# Designing a nanobody against a DUF2267 protein

The target is a DUF2267 domain-containing protein from Nostocales.

Target sequence: MQYEEFITHVQSLALSDSRVEAERATRATLETIQERIPAEEVQALAEQLPGEIRNYLETSQGQPGQIFNLQEFINRTSQKENIEPTTAAIHVRAVFAVLQNAVVPEKFASFHAYFSHDYEELFTSASSSEVST

Starting nanobody, numbered sequentially rather than by an antibody scheme: EVQLVESGGGLVQAGGSLRLSCAASGFTSSDYSTTWYRQAPGKEREWVAAIFPSGATRYADSVKGRFTISRDNSKNTVYLQMNSLKPEDTAVYYCNVVELLGGGGNEQYWGQGTQVTVSS

In silico complex, binder last:
């Protein structure tokens, strides 16, 4: 998946009419991911991504491997985007959904393994056509 | 001193079943992910299945519908039920665990593996 396609999918899933907003959402979410998972997993994830998206992970200056829950993940992303937490939650869900399609299933499962159970909403609805009953 | 012990491997005829176990000891948290990998001679290690802290599961396409991963928290053990086994399932099977410690870092552990051989 190339940079333009990645951002277009984020924009679509975030229901945004602003490409700049989608790029900012992508950057902020990836910077928060860099803080949340071990440095070796950041590198492994970055290798799966197109150059400009990869650069958001590689140039992030946060301390990797921090443990925090989904609400704090959203709050950190909100602060990085300078937007309301409720909007940041939509952006986080959009970026995680696009990552699942951009990253091979094995590597995405390895990434998923570092997230505690409260993150589950980010991993379940975007990966399949859910049949509602 | 976390330790992982795989067991349940063996020789089975094609179409048969085995249940692998990954027993964990020394964990201080029940919030962990377990992934099964397999490696056949001369091949790269292949991802098979995972179970996440939420209880959600994911499977490689080659095993989907035949293998089921599950967890018994009372025994700190993850199982891989392997049905409809094929000769191409022959490999050493490894469990990998990521333990999620509240407030601390993430720790990754590997077992030593258990051999599964499927005869035609």
């Amino acid at each position: 998946m190339q940079y333009e396609e990645f951002i277009t999918h984020v924009q679509s899933l975030a229901l945004s009419d602003s490409r700049v907003e989608a790029e900012r959402a992508t950057r902020a979410t990836l910077e928060t991911i860099q803080e949340r998972i071990p440095a070796e997993e950041v590198q492994a994830l970055a290798e799966q991504l197109p150059g400009e998206i990869r650069n958001y992970l590689e140039t992030s200056q946060g301390q990797p491997g921090q443990i925090f829950n989904l609400q704090e993940f959203i709050n950190r992303t909100s602060q990085k985007e300078n937007i309301e937490p409720t909007t940041a939650a939509i952006h986080v869900r959009a970026v995680f959904a696009v990552l699942q399609n951009a990253v091979v299933p094995e590597k995405f499962a390895s990434f998923h393994a570092y997230f505690s159970h409260d993150y589950e909403e980010l991993f379940t609805s975007a990966s399949s056509s859910e049949v509602s009953t | 001193e976390v330790q992982l012990v795989e067991s349940g491997g063996g020789l089975v005829q094609a179409g048969g079943s085995l249940r692998l176990s990954c027993a964990a000891s020394g964990f201080t948290s029940s919030d962990y992910s377990t992934t099964w990998y397999r490696q056949a001679p001369g091949k790269e290690r292949e991802w098979v299945a995972a179970i996440f802290p939420s209880g959600a599961t994911r499977y490689a396409d080659s095993v989907k519908g035949r293998f089921t991963i599950s967890r018994d928290n009372s025994k700190n053990t993850v199982y891989l039920q392997m049905n409809s086994l094929k000769p191409e399932d022959t490999a050493v099977y490894y469990c990998n665990v990521v333990e999620l410690l509240g407030g601390g870092g993430n720790e990754q552990y590997w077992g030593q593996g258990t051999q599964v051989t499927v005869s035609s």

All structures and binding effects described here come from computation, not from measurement.

## Trial 1: S33E/F52I

With S33E/F52I, predicted affinity falls sharply. In the starting nanobody, Ser33 in CDR1 hydrogen bonds to the backbone of target Ala113, while Phe52 in CDR2 lies against Ala109, His112 and Ala113 on the same helix. The variant cannot be placed reliably. A longer, charged residue may crowd this helix and isoleucine may cover it poorly, but the two effects cannot be separated. The starting design remains the running best.

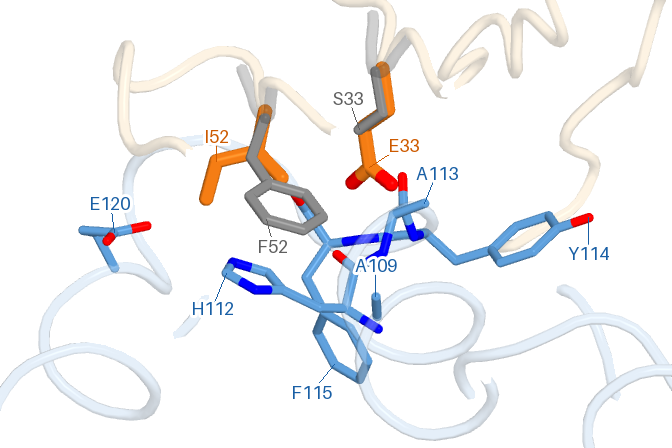
S33E/F52I laid onto the earlier pose, with old side chains gray, new ones orange and target residues, including Ala109, His112 and Ala113, blue. Here and below, any dashes link polar atoms that lie close in one sampled model; the text follows the consensus of the predictions, so the two can differ.

## Trial 2: R58F/G103W

R58F/G103W is predicted to impair binding severely. Arg58 in CDR2 donates a hydrogen bond to the backbone of target Phe123, which phenylalanine cannot do. Gly103 in CDR3 has no lasting contact, though tryptophan could restrict the loop. No dependable pose emerges to show which matters, and both mutations are dropped.

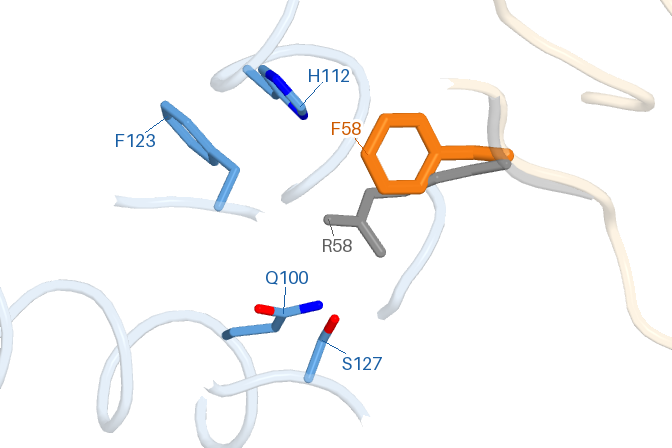
R58F laid onto the earlier pose, near target His112 and Phe123.

## Trial 3: F52Y/G104E

Predicted affinity rises with F52Y/G104E. Tyr52 keeps an aromatic ring against target His112 and Ala113 and adds a hydrogen bond to the backbone of Ala109. Nearby, the binder's Arg58 now meets Phe108 and Ala109 and hydrogen bonds to His112. In CDR3, Gly104 only grazed target Ile67, and Glu104 makes no consistent contact. The tyrosine hydroxyl is a plausible source of the gain, though it is not tested alone. Both mutations enter the running best.

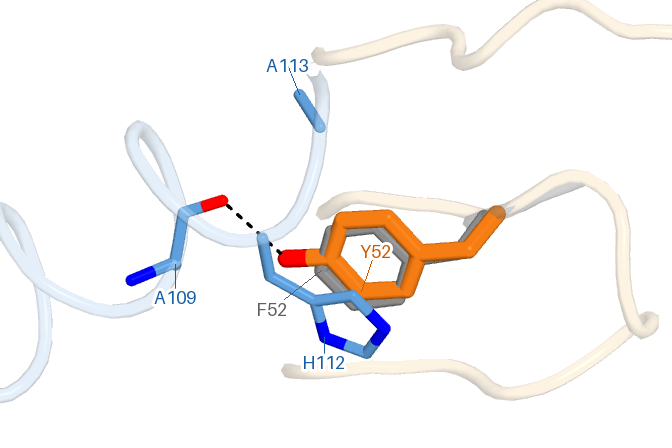
F52Y beside target Ala109, His112 and Ala113.

## Trial 4: D31Y/R58S

D31Y/R58S brings a large fall in predicted affinity. In the running best, Asp31 in CDR1 rests against target Ser116 and hydrogen bonds to His117. Tyrosine replaces its compact carboxylate with a bulky ring, while serine is probably too short to reach the partners of Arg58. The variant's pose is uncertain, either change could be responsible, and neither is kept.

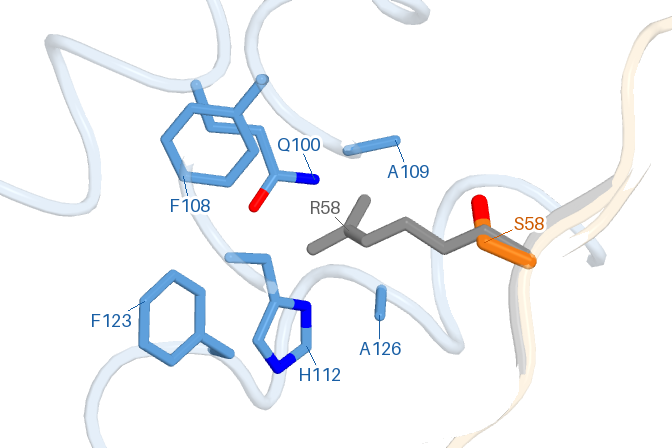
R58S laid onto the earlier pose, near target Phe108, Ala109 and His112.

## Trial 5: Y52L/L101M

For Y52L/L101M, the prediction is much weaker binding. Leucine has neither the ring of Tyr52 nor a hydroxyl to offer the backbone of target Ala109. Leu101 in CDR3 only brushes target Ile67, so position 52 is the likelier cause, though without a reliable pose this is tentative. The pair is discarded.

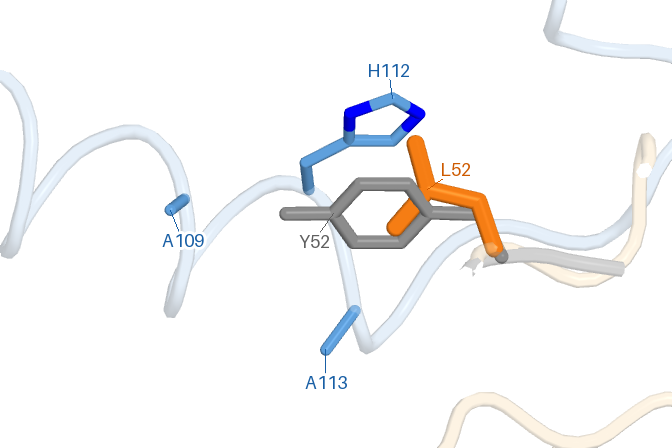
Y52L laid onto the earlier pose, beside target Ala109, His112 and Ala113.

## Trial 6: G102E

G102E is predicted to improve binding. Gly102 in CDR3 had no regular partner, whereas Glu102 lies against Ile67 in a target loop. The binder's neighboring Gly103 gains a backbone-to-backbone hydrogen bond with Ile67, although its Val98 loses contact with Ala113. No salt bridge appears, so replacing a flexible glycine may help mainly by settling CDR3 against this loop. The mutation is carried forward.

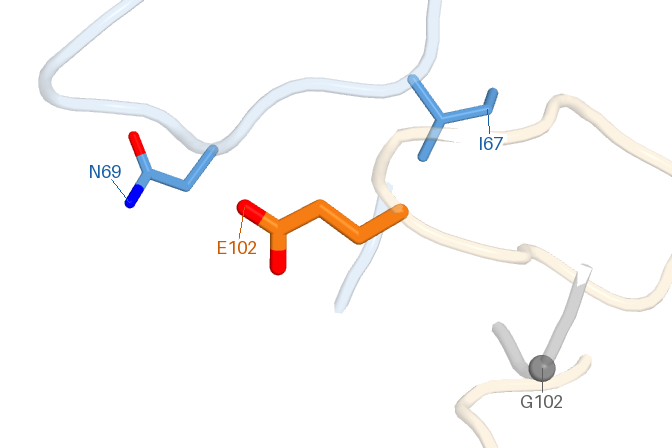
G102E near target Ile67 and Asn69, with the previous binder laid onto the new pose.

## Trial 7: Y52Q/V98I

Predicted affinity falls with Y52Q/V98I. Gln52 hydrogen bonds to the backbone of target Ala109 and Ala113, but of the three residues that tyrosine covered, it lies against only His112. The binder also loses the bond from Ser33 to Ala113 and the contact of Pro53 with His117. In CDR3, Ile98 meets target Tyr114 as valine did. Hydrogen bonding may be a poor substitute for the ring's broad surface, though V98I could contribute. The running best stands.

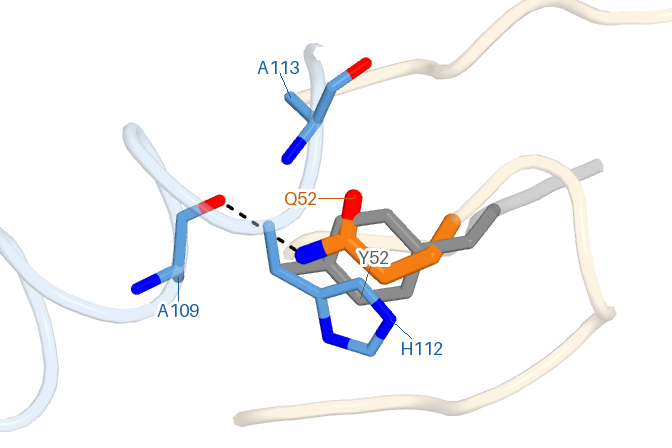
Y52Q beside target Ala109, His112 and Ala113.

## Trial 8: D31S

On its own, D31S is predicted to weaken binding greatly. Asp31 touches target Ser116 and hydrogen bonds to His117, while the serine variant has no trustworthy pose. Serine is polar, but shorter and uncharged, which suggests that this site needs the carboxylate's reach or charge. Asp31 stays.

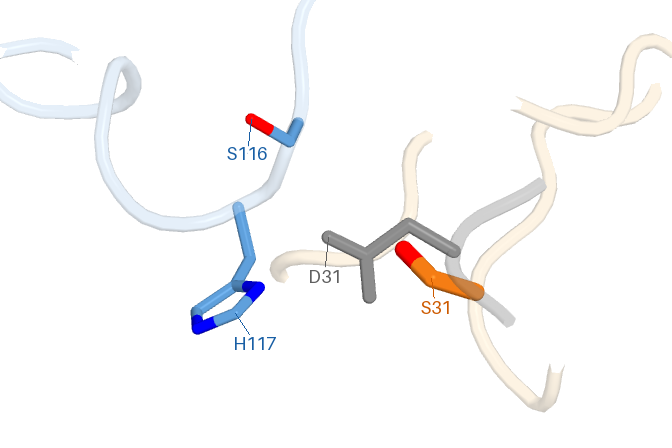
D31S laid onto the earlier pose, beside target Ser116 and His117.

## Trial 9: Y52R/Q108Y

Predicted affinity drops steeply with Y52R/Q108Y. Arginine puts a flexible, charged chain where the Tyr52 ring covers the target helix. At the end of CDR3, the binder's Gln108, which hydrogen bonds to target Tyr114, becomes much bulkier. The model cannot settle on a pose, and this trial does not separate the two changes. Neither is retained.

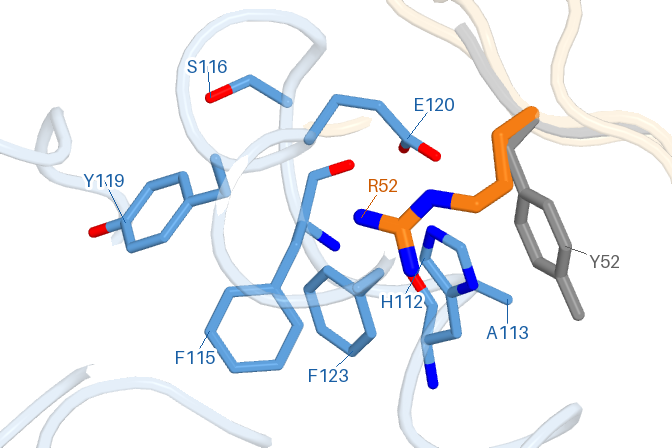
Y52R laid onto the earlier pose, near target His112, Ala113 and Glu120.

## Trial 10: A56S/N106A

A56S/N106A raises predicted affinity. Ala56 in CDR2 scarcely reached target Glu120, whereas Ser56 hydrogen bonds to it, a natural pairing of hydroxyl and carboxylate. In CDR3, Ala106 sits against target Tyr114 as asparagine did, so that contact does not require an amide. The binder's Val98 also regains target Ala113. Either mutation may contribute, and both join the running best.

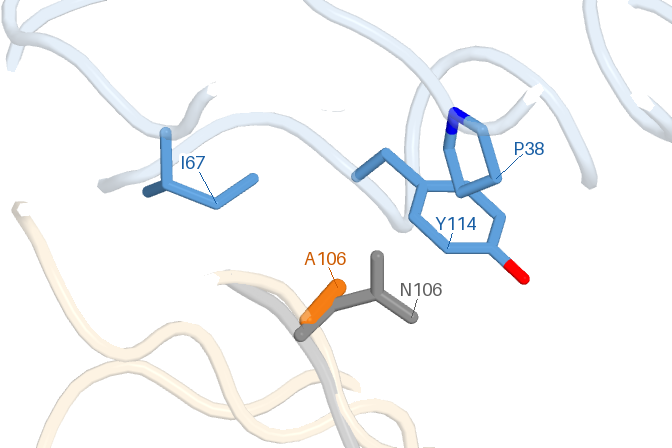
N106A near target Pro38, Ile67 and Tyr114.

## Trial 11: Q108I

Q108I leaves predicted affinity essentially unchanged. The binder's Gln108 now makes only glancing contact with target Tyr114, and isoleucine fits against it more fully. However, Tyr52 no longer lies against target Ala109, so the gain and loss may offset each other. Gln108 remains.

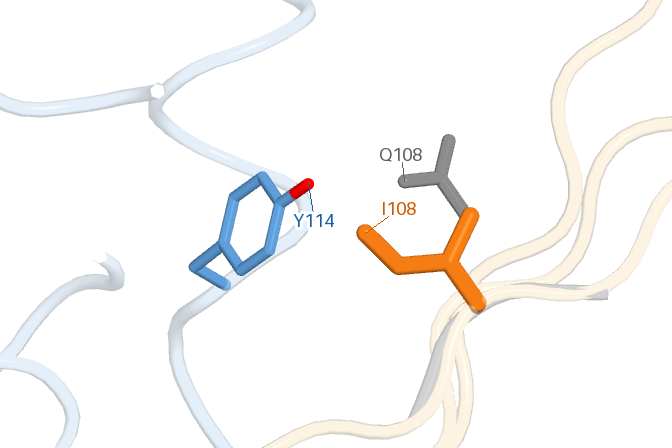
Q108I beside target Tyr114.

## Trial 12: D31L

D31L is predicted to impair binding heavily. Leucine is close to aspartate in size, but its side chain cannot hydrogen bond, and it holds neither target Ser116 nor His117. The backbone bond between binder Gly103 and target Ile67 also disappears. Together with D31S, this suggests that neither size nor polarity alone replaces the carboxylate. The mutation is set aside.

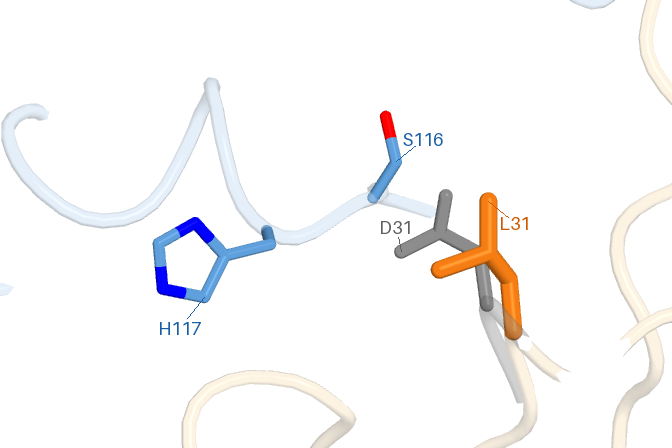
D31L near target Ser116 and His117.

## Trial 13: Y52R

With Y52R alone, predicted affinity falls a long way. The tyrosine it replaces covers target Ala109, His112 and Ala113 and bonds to the Ala109 backbone, and the variant again has no convincing pose. This mutation could therefore account for trial 9 by itself, leaving the effect of Q108Y unknown. A charged, flexible chain seems ill suited to this alanine-rich surface, and Tyr52 is kept.

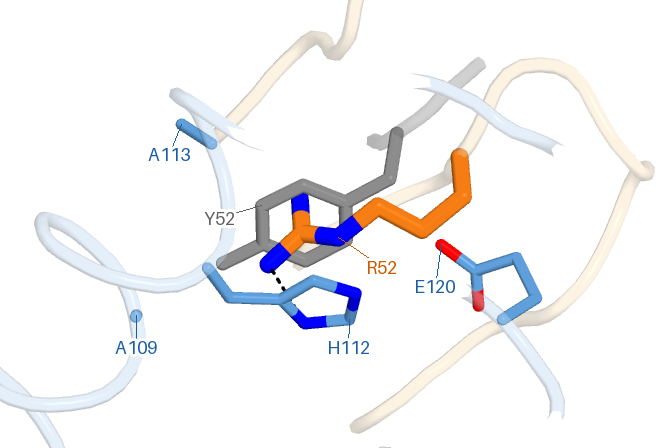
Y52R laid onto the earlier pose, near target Ala109, His112, Ala113 and Glu120.

## Trial 14: R58Y

R58Y causes a large loss of predicted affinity. Yet Tyr58, like arginine, touches target Phe108 and Ala109 and hydrogen bonds to His112, and it even adds packing against His112. The contacts do not explain the result. Arginine's charge or flexibility may matter, which would also fit the paired phenylalanine and serine variants. The running best keeps Arg58.

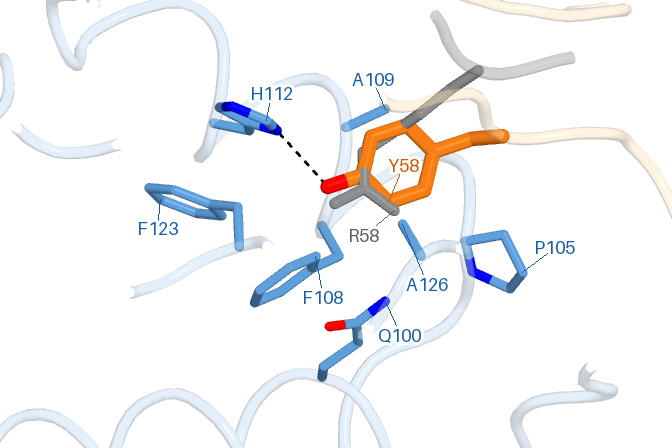
R58Y near target Phe108, Ala109 and His112.

## Trial 15: E102T

E102T makes no appreciable difference to predicted affinity. Glu102 lies against target Ile67, while threonine only skims it. Neither the negative charge nor that close contact seems essential, consistent with the idea that the gain in trial 6 came from replacing glycine. Glu102 is retained.

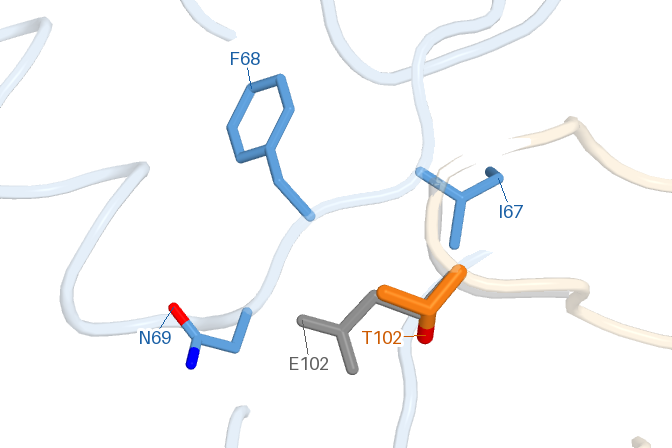
E102T near target Ile67, Phe68 and Asn69.

## The final design

The overall best is the design from trial 10, carrying F52Y/A56S/G102E/G104E/N106A. Its predicted affinity is far above that of the starting nanobody, and its interface is modelled with confidence.

Final sequence: EVQLVESGGGLVQAGGSLRLSCAASGFTSSDYSTTWYRQAPGKEREWVAAIYPSGSTRYADSVKGRFTISRDNSKNTVYLQMNSLKPEDTAVYYCNVVELLEGEGAEQYWGQGTQVTVSS

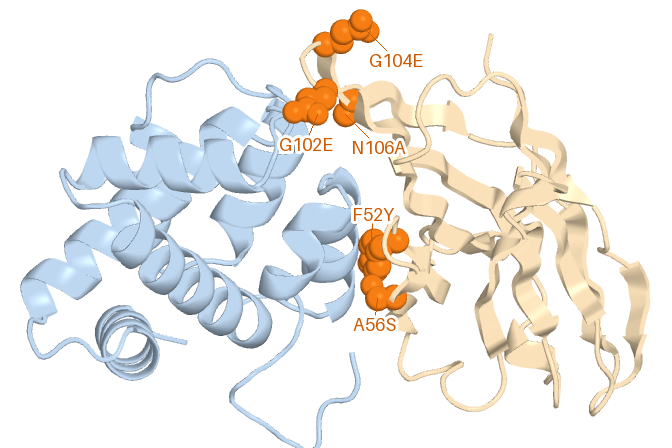
The final complex, with the target pale blue, the binder pale orange and side chains that differ from the start as orange spheres.

## What this target wants from a binder

The predictions favor an aromatic ring at binder position 52, preferably tyrosine, covering target Ala109, His112 and Ala113 and bonding to the helix backbone. They also favor Asp31 facing target His117, and Arg58 beside target Phe108, Ala109 and His112. Small hydroxyl side chains supply further hydrogen bonds, from binder Ser33 to the backbone of Ala113 and from Ser54 and Ser56 to Glu120. Binder Trp47 and Pro53 add packing, though neither was varied.

In CDR3, the favored design sets nonpolar Val98, Leu100 and Ala106 against target Tyr114, and bonds the Gly103 backbone to target Ile67. Binder position 102 accepts glutamate or threonine, and position 108 glutamine or isoleucine.

The predictions argue against serine or leucine at binder position 31, arginine at 52 and tyrosine at 58, each very costly on its own. Other replacements for Asp31 or Arg58, other nonaromatic residues at 52, glutamate at 33 and tryptophan at 103 also warrant caution, although they were tried only in pairs.